# Nanobody design against a protein E-like domain

The target is the surface-adhesin protein E-like domain-containing protein from a Comamonadaceae bacterium.

Target sequence: MLAALALALGAGTVNAAAEWFTIVGDPRDPAVDTVQVDPTSIMGVGDLKLFKLRVNRQATRQNPRGVKFRSFESIAEVDCDRKAARYVRTQFYEAPLWQSSSTAVDYGTTTDSPMVFRAMEPNPADRIIRAVCTYR

Starting nanobody, numbered sequentially along the chain: QVQLQESGGGLVQAGGSLRLSCAASGSFISNSIMGWYRQAPGKLRELVAAIFGMHSTKYADSVKGRFTISRDNAKNTVYLQMNSLKAEDTAVYYCNAQFYIGMRRAEYWGQGTQVTVSS

Co-folded model of the target and the binder:
């Protein structure tokens, strides 16, 4: 019974199913700063993990490479011992709530993409890292 | 498709050294978590060492101070330097890579290389 139920839900529907866990904000409100993590995206080895997150900002911002955005979705890596994370690849959206056209930036192994949040209260960085690093 | 090929295994006396190599096909290796695992007969596969980015590393307690993992992005290769080898290090060593292709998860394993440490 439990296995059958899990299989039905596991109709593995891809990223279409909303599996986002909300760290801060409200994912239905474009005017609210929102951060979500996908717990099913977490993979890695011990304290070294990769995961997906997405962020909505209440106003248009610009990254250091000149890309304007209202929201973004990223692959990030975290070192749970050092409690530090960085973006590996980010899809930036000019519209809020992860819609319409986007611009991708691939950071590779560069060090110019720390996961930090400015002008967001409560600041979500530590909460994101705790959530990813303690998830089982 | 990504392929991982291990090399550098063999027979070595206790106290000796070996350097394992894991060559990857494709450019994704530079933004992946690469790891070495080992499996001895009758035992579960266990983590030996892992690296992501250029410098974030993790080691099993049993190999700390003796083994060093490193990465050469120009050669798309990850290395495991194994020093002060002990009989209990005898195992098949497997390379593993975990990364994203776009926004999709991917994980690949090599075929393994035998390391045998004689007393």
């Amino acid at each position: 019974m439990l296995a059958a139920l899990a299989l039905a839900l596991g109709a593995g529907t891809v990223n279409a199913a909303a599996e986002w866990f909300t760290i801060v904000g409200d994912p239905r409100d474009p005017a609210v700063d929102t951060v979500q993590v996908d717990p099913t995206s977490i993979m890695g080895v011990g304290d070294l993990k990769l995961f997906k997150l997405r962020v909505n900002r209440q106003a248009t911002r610009q990254n250091p490479r000149g890309v304007k955005f209202r929201s973004f979705e990223s692959i990030a890596e975290v070192d749970c011992d050092r409690k530090a994370a960085r973006y590996v690849r980010t899809q930036f959206y000019e519209a809020p709530l992860w819609q319409s056209s986007s611009t991708a930036v691939d950071y590779g192994t560069t060090t110019d993409s720390p996961m930090v949040f400015r002008a967001m209260e409560p600041n979500p960085a530590d909460r994101i890292i705790r959530a990813v690093c303690t998830y089982r | 498709q990504v392929q991982l090929q291990e090399s550098g295994g063999g027979l070595v006396q206790a106290g000796g050294s070996l350097r394992l190599s894991c060559a990857a096909s494709g450019s994704f290796i530079s933004n992946s978590i690469m790891g070495w695992y080992r499996q001895a007969p009758g035992k579960l596969r266990e983590l030996v060492a892992a690296i992501f980015g250029m410098h974030s590393t993790k080691y099993a307690d049993s190999v700390k101070g003796r083994f060093t993992i490193s990465r050469d992005n120009a050669k798309n290769t990850v290395y495991l330097q194994m020093n002060s080898l002990k009989a209990e290090d005898t195992a098949v060593y497997y390379c593993n890579a975990q990364f994203y292709i776009g926004m999709r998860r991917a994980e690949y394993w090599g075929q393994g290389t035998q390391v045998t440490v004689s007393s």

All structures here are predictions, and each outcome comes from comparing computed interfaces, not from measurement.

## 1. Tyrosine 100 to aspartate

In the nanobody's CDR3, Tyr100 hydrogen-bonds to the backbone of target Ser41 and lies against Met43, Leu50, Lys52 and Ile75. Mutating it to aspartate is predicted to weaken binding greatly.

The mutant cannot be placed reliably on the target. A short, charged side chain probably suits this largely nonpolar site poorly, covering little of it while being costly to remove from water. The starting design remains the incumbent, the best so far.

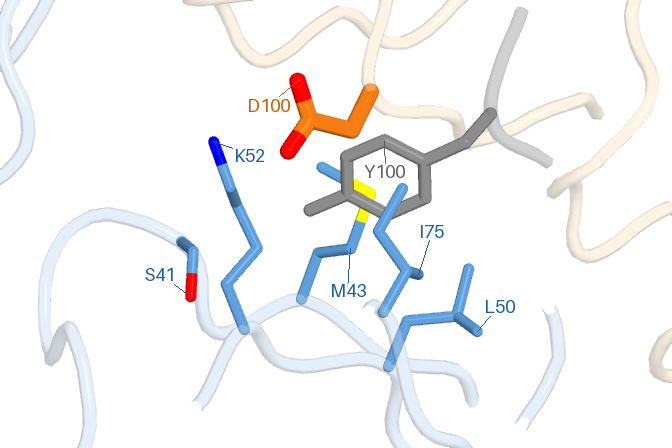
Tyrosine 100 (gray) to aspartate (orange), with target Ser41, Met43, Leu50, Lys52 and Ile75 in blue. Each close-up shows one of several predicted models, with close polar atoms joined by dashes; the text goes by what most predictions agree on, which may be fewer bonds.

## 2. Serine 30 to glycine, methionine 103 to isoleucine

Ser30 in CDR1 grazes target Thr109, while Met103 in CDR3 rests on target Lys52, Glu73 and Ile75. Together, these mutations are expected to leave affinity about the same.

Gly30 skims target Val88, Gly108 and Thr109, and Ile103 keeps only a faint contact with Lys52. A new hydrogen bond from the binder's Gly102 backbone to Lys52 may offset the lost packing. Neither mutation is kept.

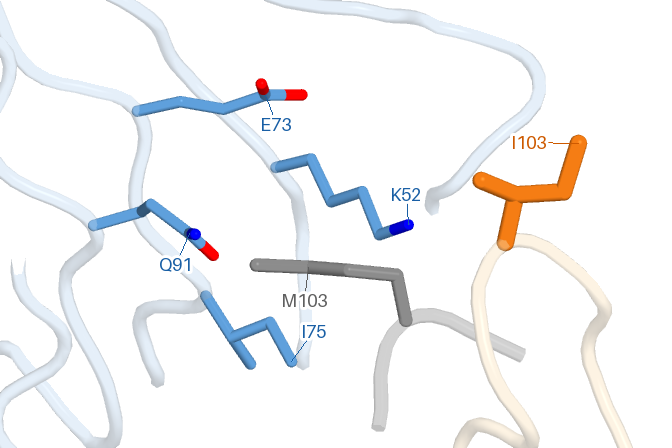
Methionine 103 to isoleucine, beside target Lys52, Glu73, Ile75 and Gln91.

## 3. Asparagine 31 to tyrosine, methionine 103 to tryptophan

Asn31 in CDR1 contacts target Val88 and Gly108, and Met103 again starts on Lys52, Glu73 and Ile75. This pair of mutations is predicted to strengthen binding.

Tyr31 has the same partners, while Trp103 adds target Ser74 and Gln91. Elsewhere, the binder's His55 backbone hydrogen-bonds to target Arg82, and binder Ser56 meets Asp79. The broad indole ring plausibly covers these target strands more fully, but neither mutation can be credited alone. Both enter the incumbent.

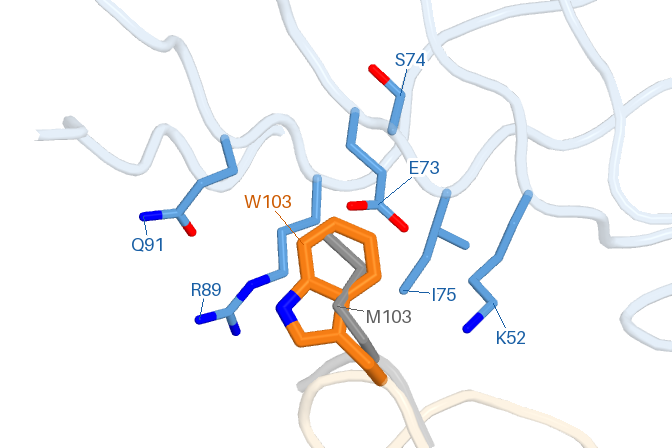
Methionine 103 to tryptophan, with target Lys52, Glu73, Ser74, Ile75 and Gln91.

## 4. Lysine 58 to leucine

Lys58 in CDR2 forms a salt bridge with target Asp47. Leucine in its place is expected to enhance affinity.

Leu58 settles against target Val45 and Leu48, while binder Ile33 and Ala50 leave Val45. The binder's Gly53 backbone also gains a hydrogen bond to target Glu77. Surface salt bridges compete with water and often contribute little, so covering nonpolar side chains is probably the better trade. Leu58 is carried forward.

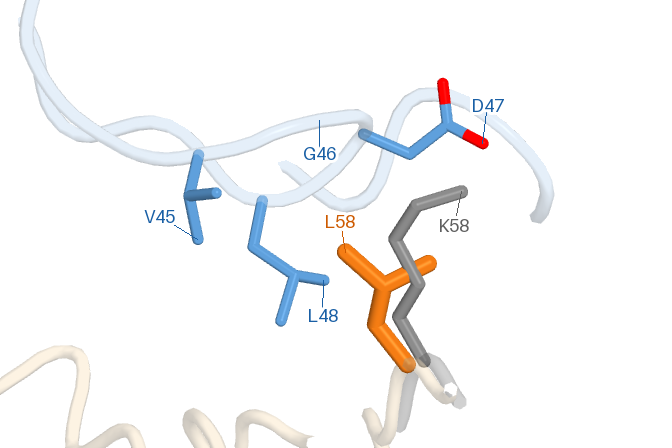
Lysine 58 to leucine, near target Val45, Gly46, Asp47 and Leu48.

## 5. Serine 56 to valine

Ser56 in CDR2 sits against target Asp79 and hydrogen-bonds to it. With valine here, binding is predicted to weaken.

Val56 still touches Asp79, but the hydrogen bond disappears, as do those from the binder's Gly53 and Trp103 backbones to target Glu77 and Lys52. The carboxylate likely prefers a small polar neighbor to a branched hydrocarbon. The incumbent stands.

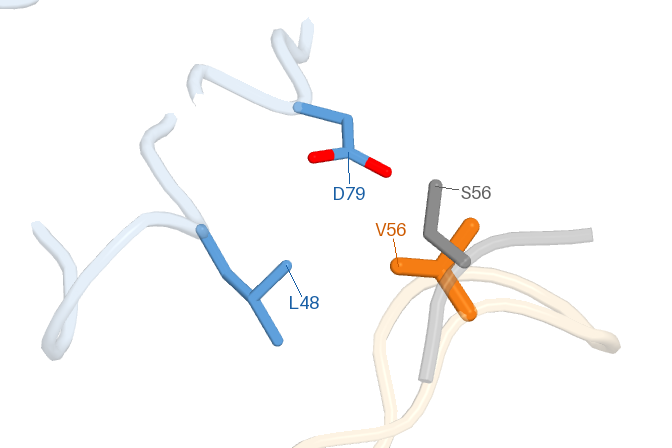
Serine 56 to valine, with target Leu48 and Asp79.

## 6. Serine 56 to phenylalanine

The same serine, hydrogen-bonded to target Asp79, now becomes phenylalanine. The mutation is expected to reduce affinity sharply.

Phe56 lies against target Asp79 and Arg82 with no hydrogen bond. Binder Gly53 loses its bond to Glu77, and binder Tyr100 loses contact with Leu50. A bulky ring may both shield charged groups from water and shift the nanobody. Serine stays.

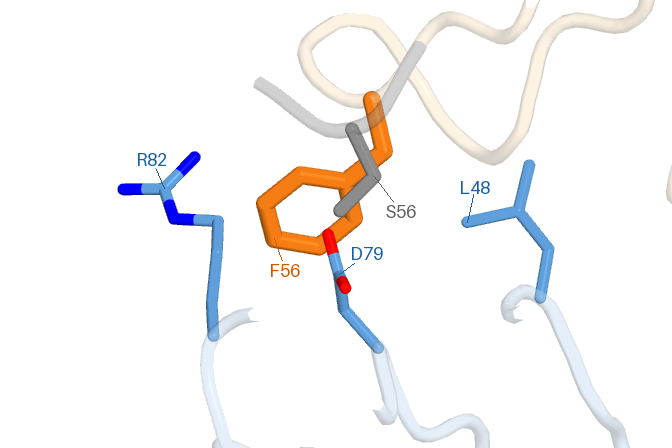
Serine 56 to phenylalanine, with target Leu48, Asp79 and Arg82.

## 7. Leucine 58 to lysine, tryptophan 103 to phenylalanine

Binder Leu58 covers target Val45 and Leu48. Trp103 spans target Lys52, Glu73, Ser74, Ile75 and Gln91, and its backbone hydrogen-bonds to Lys52. Changing both is predicted to weaken binding.

Lys58 contacts only target Gly46, while Phe103 retains tryptophan's neighbors but lacks the backbone bond. Undoing the mutation from design 4 could account for the decline, so phenylalanine's own effect is unresolved. The incumbent is unchanged.

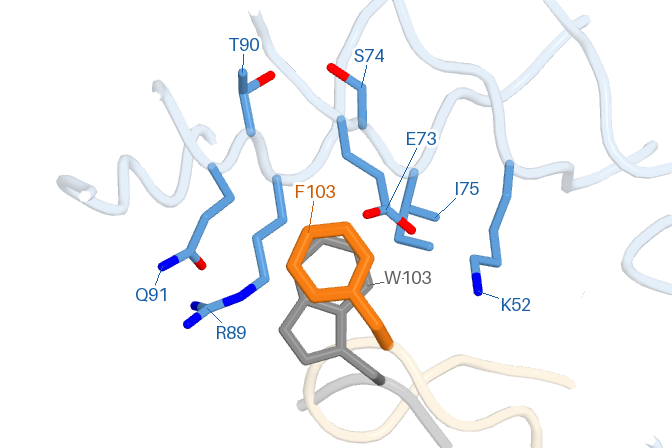
Tryptophan 103 to phenylalanine, among target Lys52, Glu73, Ser74, Ile75 and Gln91.

## 8. Glycine 102 to tyrosine

Gly102 in CDR3 makes only glancing contact with target Ile75 and Arg89. Tyrosine is expected to make little difference to affinity.

Despite its size, Tyr102 merely brushes the same residues, and the bond from binder Gly53 to target Glu77 is lost. The ring apparently finds little surface to cover. It is not adopted.

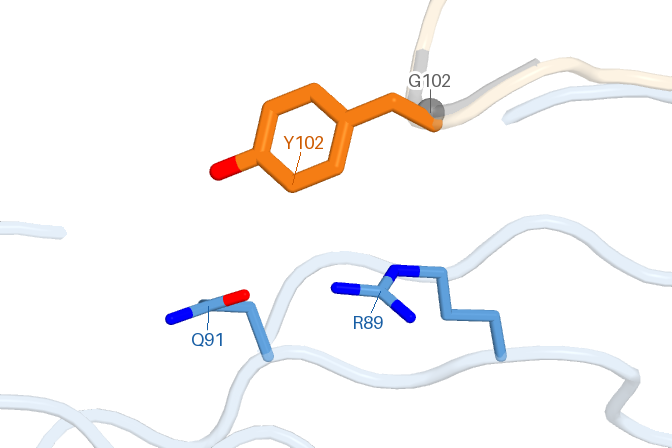
Glycine 102 to tyrosine, near target Arg89 and Gln91.

## 9. Leucine 58 to phenylalanine

Binder Leu58, resting on target Val45 and Leu48, is exchanged for an aromatic residue. This mutation is expected to reduce affinity.

Phe58 contacts target Gly46 and Leu48 but misses Val45, and binder Phe52 and Tyr100 both lose contact with target Leu50. Hydrophobicity alone seems insufficient: leucine's branched shape probably fits here better than a flat ring. Leu58 remains.

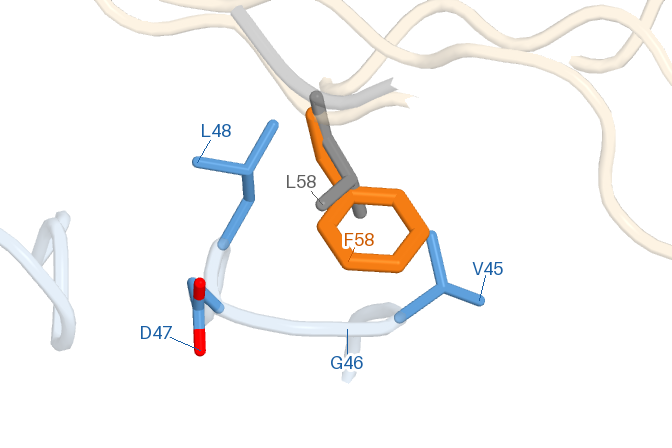
Leucine 58 to phenylalanine, beside target Val45, Gly46, Asp47 and Leu48.

## 10. Isoleucine 33 to asparagine

Ile33 in CDR1 nestles against target Gly44, Leu48, Lys49 and Leu50. Asparagine is predicted to weaken binding severely.

No dependable bound arrangement emerges, so new contacts cannot be assigned. An amide beside the target's leucines would probably give up water without finding good hydrogen-bond partners. The incumbent keeps isoleucine.

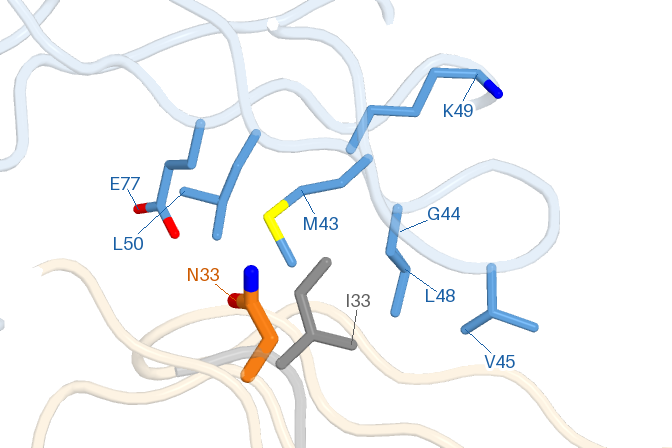
Isoleucine 33 to asparagine, overlaid on the earlier design's pose, with target Gly44, Leu48, Lys49 and Leu50.

## 11. Glycine 53 to valine

Gly53 in CDR2 hydrogen-bonds through its backbone to target Glu77. Introducing valine is expected to enhance affinity.

Val53 gives up that bond and contacts target Thr109. Binder Ser32 now hydrogen-bonds to Glu77 and touches Leu50, and binder Ser30 reaches Gly108. Meanwhile, binder Tyr31, Ile33 and Phe52 lose contact with Val88, Lys49 and Leu50, respectively. The benefit may come from repositioning CDR1 as well as from valine's own packing. This design becomes the incumbent.

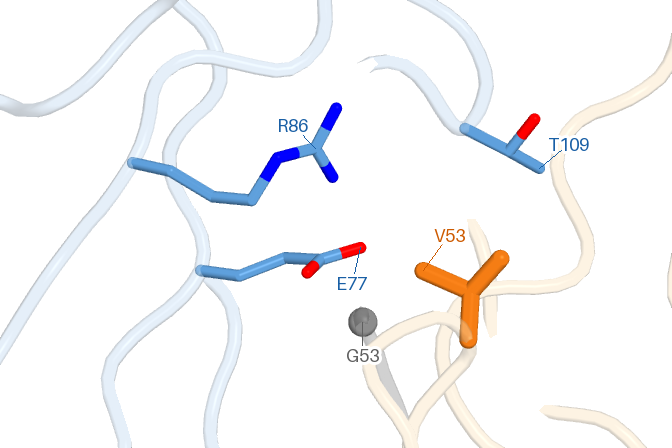
Glycine 53 to valine, with target Glu77, Arg86 and Thr109.

## 12. Serine 56 to asparagine, tyrosine 100 to phenylalanine

Binder Ser56 hydrogen-bonds to target Asp79, while Tyr100 bonds to the target's Ser41 backbone amid Met43, Leu50, Lys52 and Ile75. The double mutation is predicted to weaken binding.

Asn56 preserves the Asp79 bond. Phe100 touches Ser41 without bonding and leaves Leu50, and binder Ser32 loses its contacts with Leu50 and Glu77. The missing tyrosine hydroxyl is a plausible cause, though this design cannot separate the two mutations. Neither is retained.

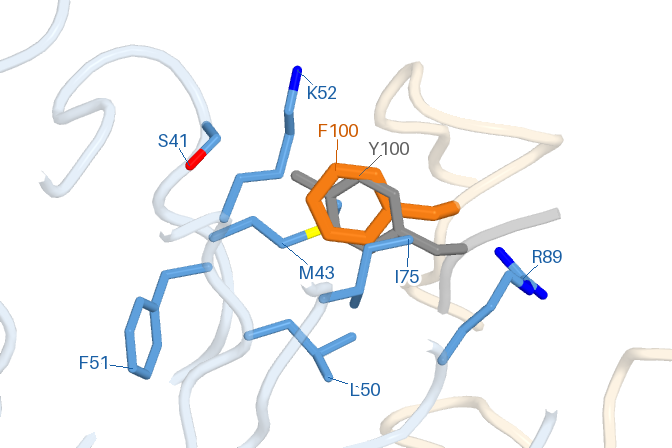
Tyrosine 100 to phenylalanine, among target Ser41, Met43, Leu50, Lys52 and Ile75.

## 13. Methionine 54 to serine

Met54 in CDR2 lies against target Arg86 and Thr111. Shortening it to serine is expected to reduce affinity.

Ser54 trades those contacts for a hydrogen bond to target Glu77. Binder Ser32 loses Glu77 and Leu50, and Trp103 loses its backbone bond to target Lys52. The new bond seems only to replace an existing one, leaving the lost packing uncompensated. Met54 stays.

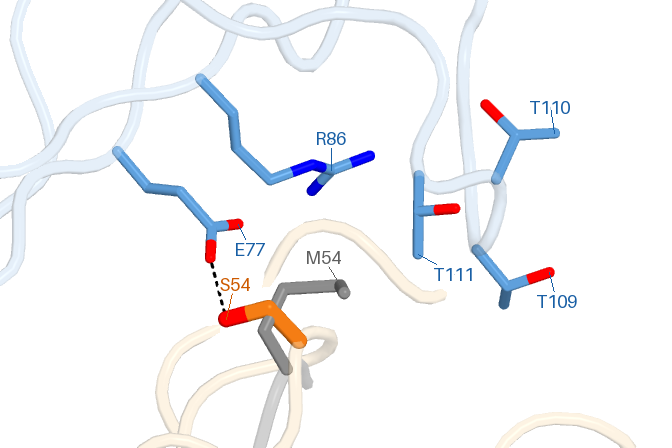
Methionine 54 to serine, near target Glu77, Arg86 and Thr111.

## 14. Tyrosine 100 to phenylalanine

This time the only change removes the hydroxyl of binder Tyr100, which hydrogen-bonds to the target's Ser41 backbone. Binding is predicted to weaken.

Phe100 still contacts target Met43, Leu50, Lys52 and Ile75, and also touches Ser41 and Phe51. However, the hydrogen bond is gone, and binder Ser32 again loses Leu50 and Glu77. The hydroxyl likely helps fix the ring in place, and its loss could suffice to explain design 12. The incumbent holds.

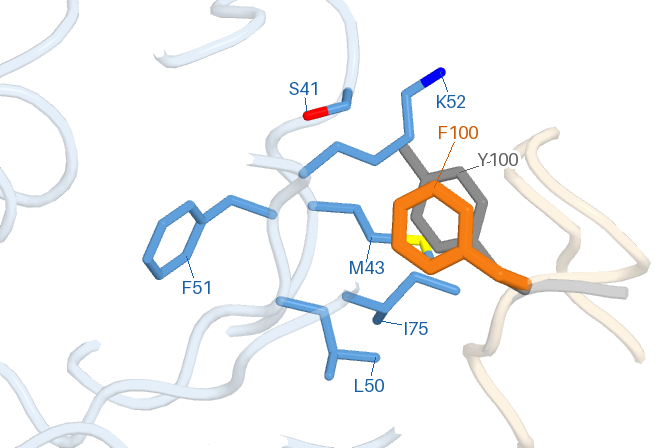
Tyrosine 100 to phenylalanine, with the old binder overlaid on the new pose beside target Ser41, Met43, Leu50, Phe51, Lys52 and Ile75.

## 15. Leucine 58 to arginine

In the incumbent, Leu58 rests on target Val45. Arginine at this position is expected to reduce affinity greatly.

Arg58 leaves Val45, contacts target Leu48 and forms salt bridges with Asp47, Asp79 and Asp81, while binder Ser30 and Ser32 lose their contacts. The salt bridges look attractive, but they may not repay the cost of dehydrating the charges and disturbing CDR1. Leucine is retained.

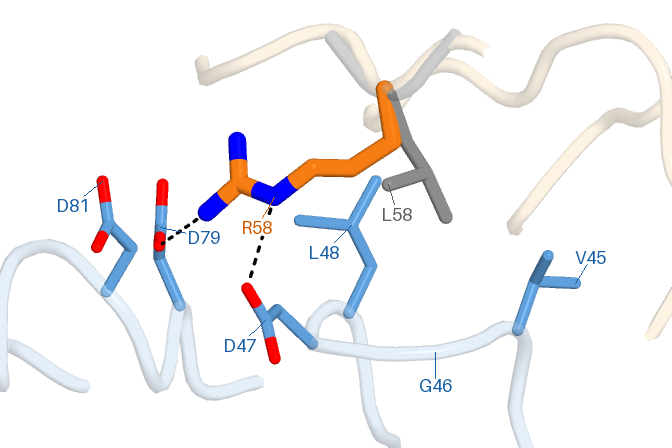
Leucine 58 to arginine, with target Val45, Asp47, Leu48, Asp79 and Asp81.

## 16. Tyrosine 100 to serine

Binder Tyr100 covers target Met43, Leu50, Lys52 and Ile75 while bonding to the Ser41 backbone. Serine, which also carries a hydroxyl, is predicted to weaken binding drastically.

Ser100 scarcely reaches Met43, Lys52 and Ile75 and makes no bond to Ser41. Binder Ser32 and Ile33 also lose contacts. The ring probably both fills the site and delivers the hydroxyl, consistent with phenylalanine costing less than serine or aspartate. Tyr100 stays.

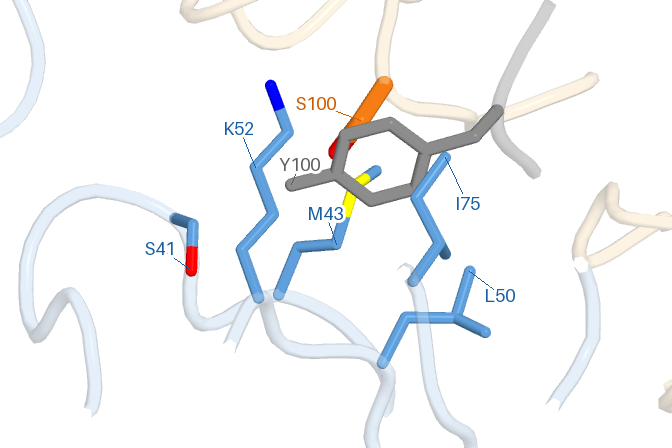
Tyrosine 100 to serine, among target Ser41, Met43, Leu50, Lys52 and Ile75.

## 17. Methionine 54 to tyrosine

Binder Met54, in contact with target Arg86 and Thr111, becomes tyrosine. The change is expected to reduce affinity.

Tyr54 keeps both partners, so the local contacts do not explain the result. Hydrogen bonds are lost from binder Ser32 to target Glu77 and from binder Arg105 to the Thr40 backbone, perhaps because the rigid ring nudges the nanobody aside. The mutation is dropped.

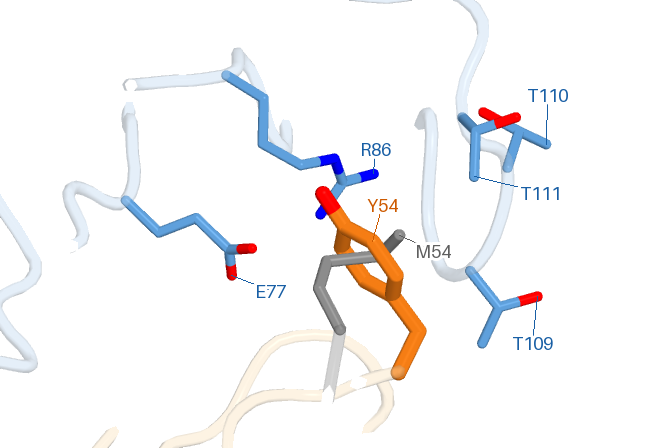
Methionine 54 to tyrosine, near target Glu77, Arg86 and Thr111.

## What the predictions favor

Design 11 is the best overall and is predicted to bind far more strongly than the starting nanobody. It carries asparagine 31 to tyrosine, glycine 53 to valine, lysine 58 to leucine and methionine 103 to tryptophan, and its interface is modelled with confidence.

Final sequence: QVQLQESGGGLVQAGGSLRLSCAASGSFISYSIMGWYRQAPGKLRELVAAIFVMHSTLYADSVKGRFTISRDNAKNTVYLQMNSLKAEDTAVYYCNAQFYIGWRRAEYWGQGTQVTVSS

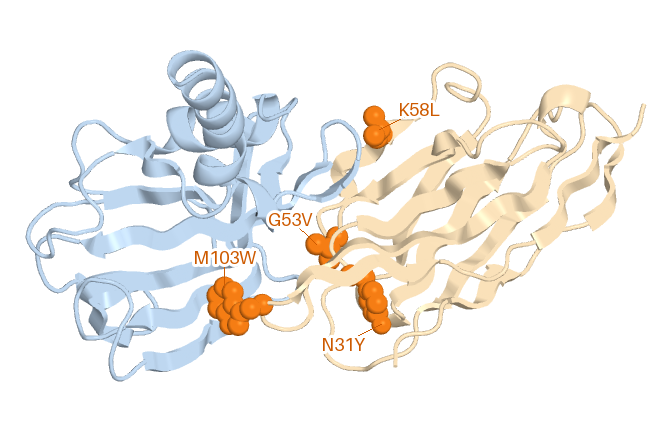
The final complex, with the target pale blue, the binder pale orange and the side chains that differ from the start as orange spheres.

The predictions favor a binder that covers the nonpolar side chains on the target's strands and adds well-placed hydrogen bonds. Position 100 calls for tyrosine, with its ring on target Met43, Leu50 and Ile75 and its hydroxyl at the Ser41 backbone. Branched aliphatic residues suit position 33 (isoleucine against target Leu48), position 58 (leucine against Val45) and position 53 (valine against Thr109).

Flexible methionine is preferred at binder position 54, and a small hydrogen-bond donor, serine, at 56 opposite target Asp79. Tryptophan at 103 gives broad coverage, though its predicted benefit is seen only together with Tyr31. Binder Ser32, Phe52, Gln98 and Arg105 also support the modelled interface, but are untested by mutation.

The predictions argue against short polar residues at 33 and 100, positive charge or a phenyl ring at 58, nonpolar residues at 56, and serine or tyrosine at 54. They also caution against trading close nonpolar packing for salt bridges to the target's aspartates.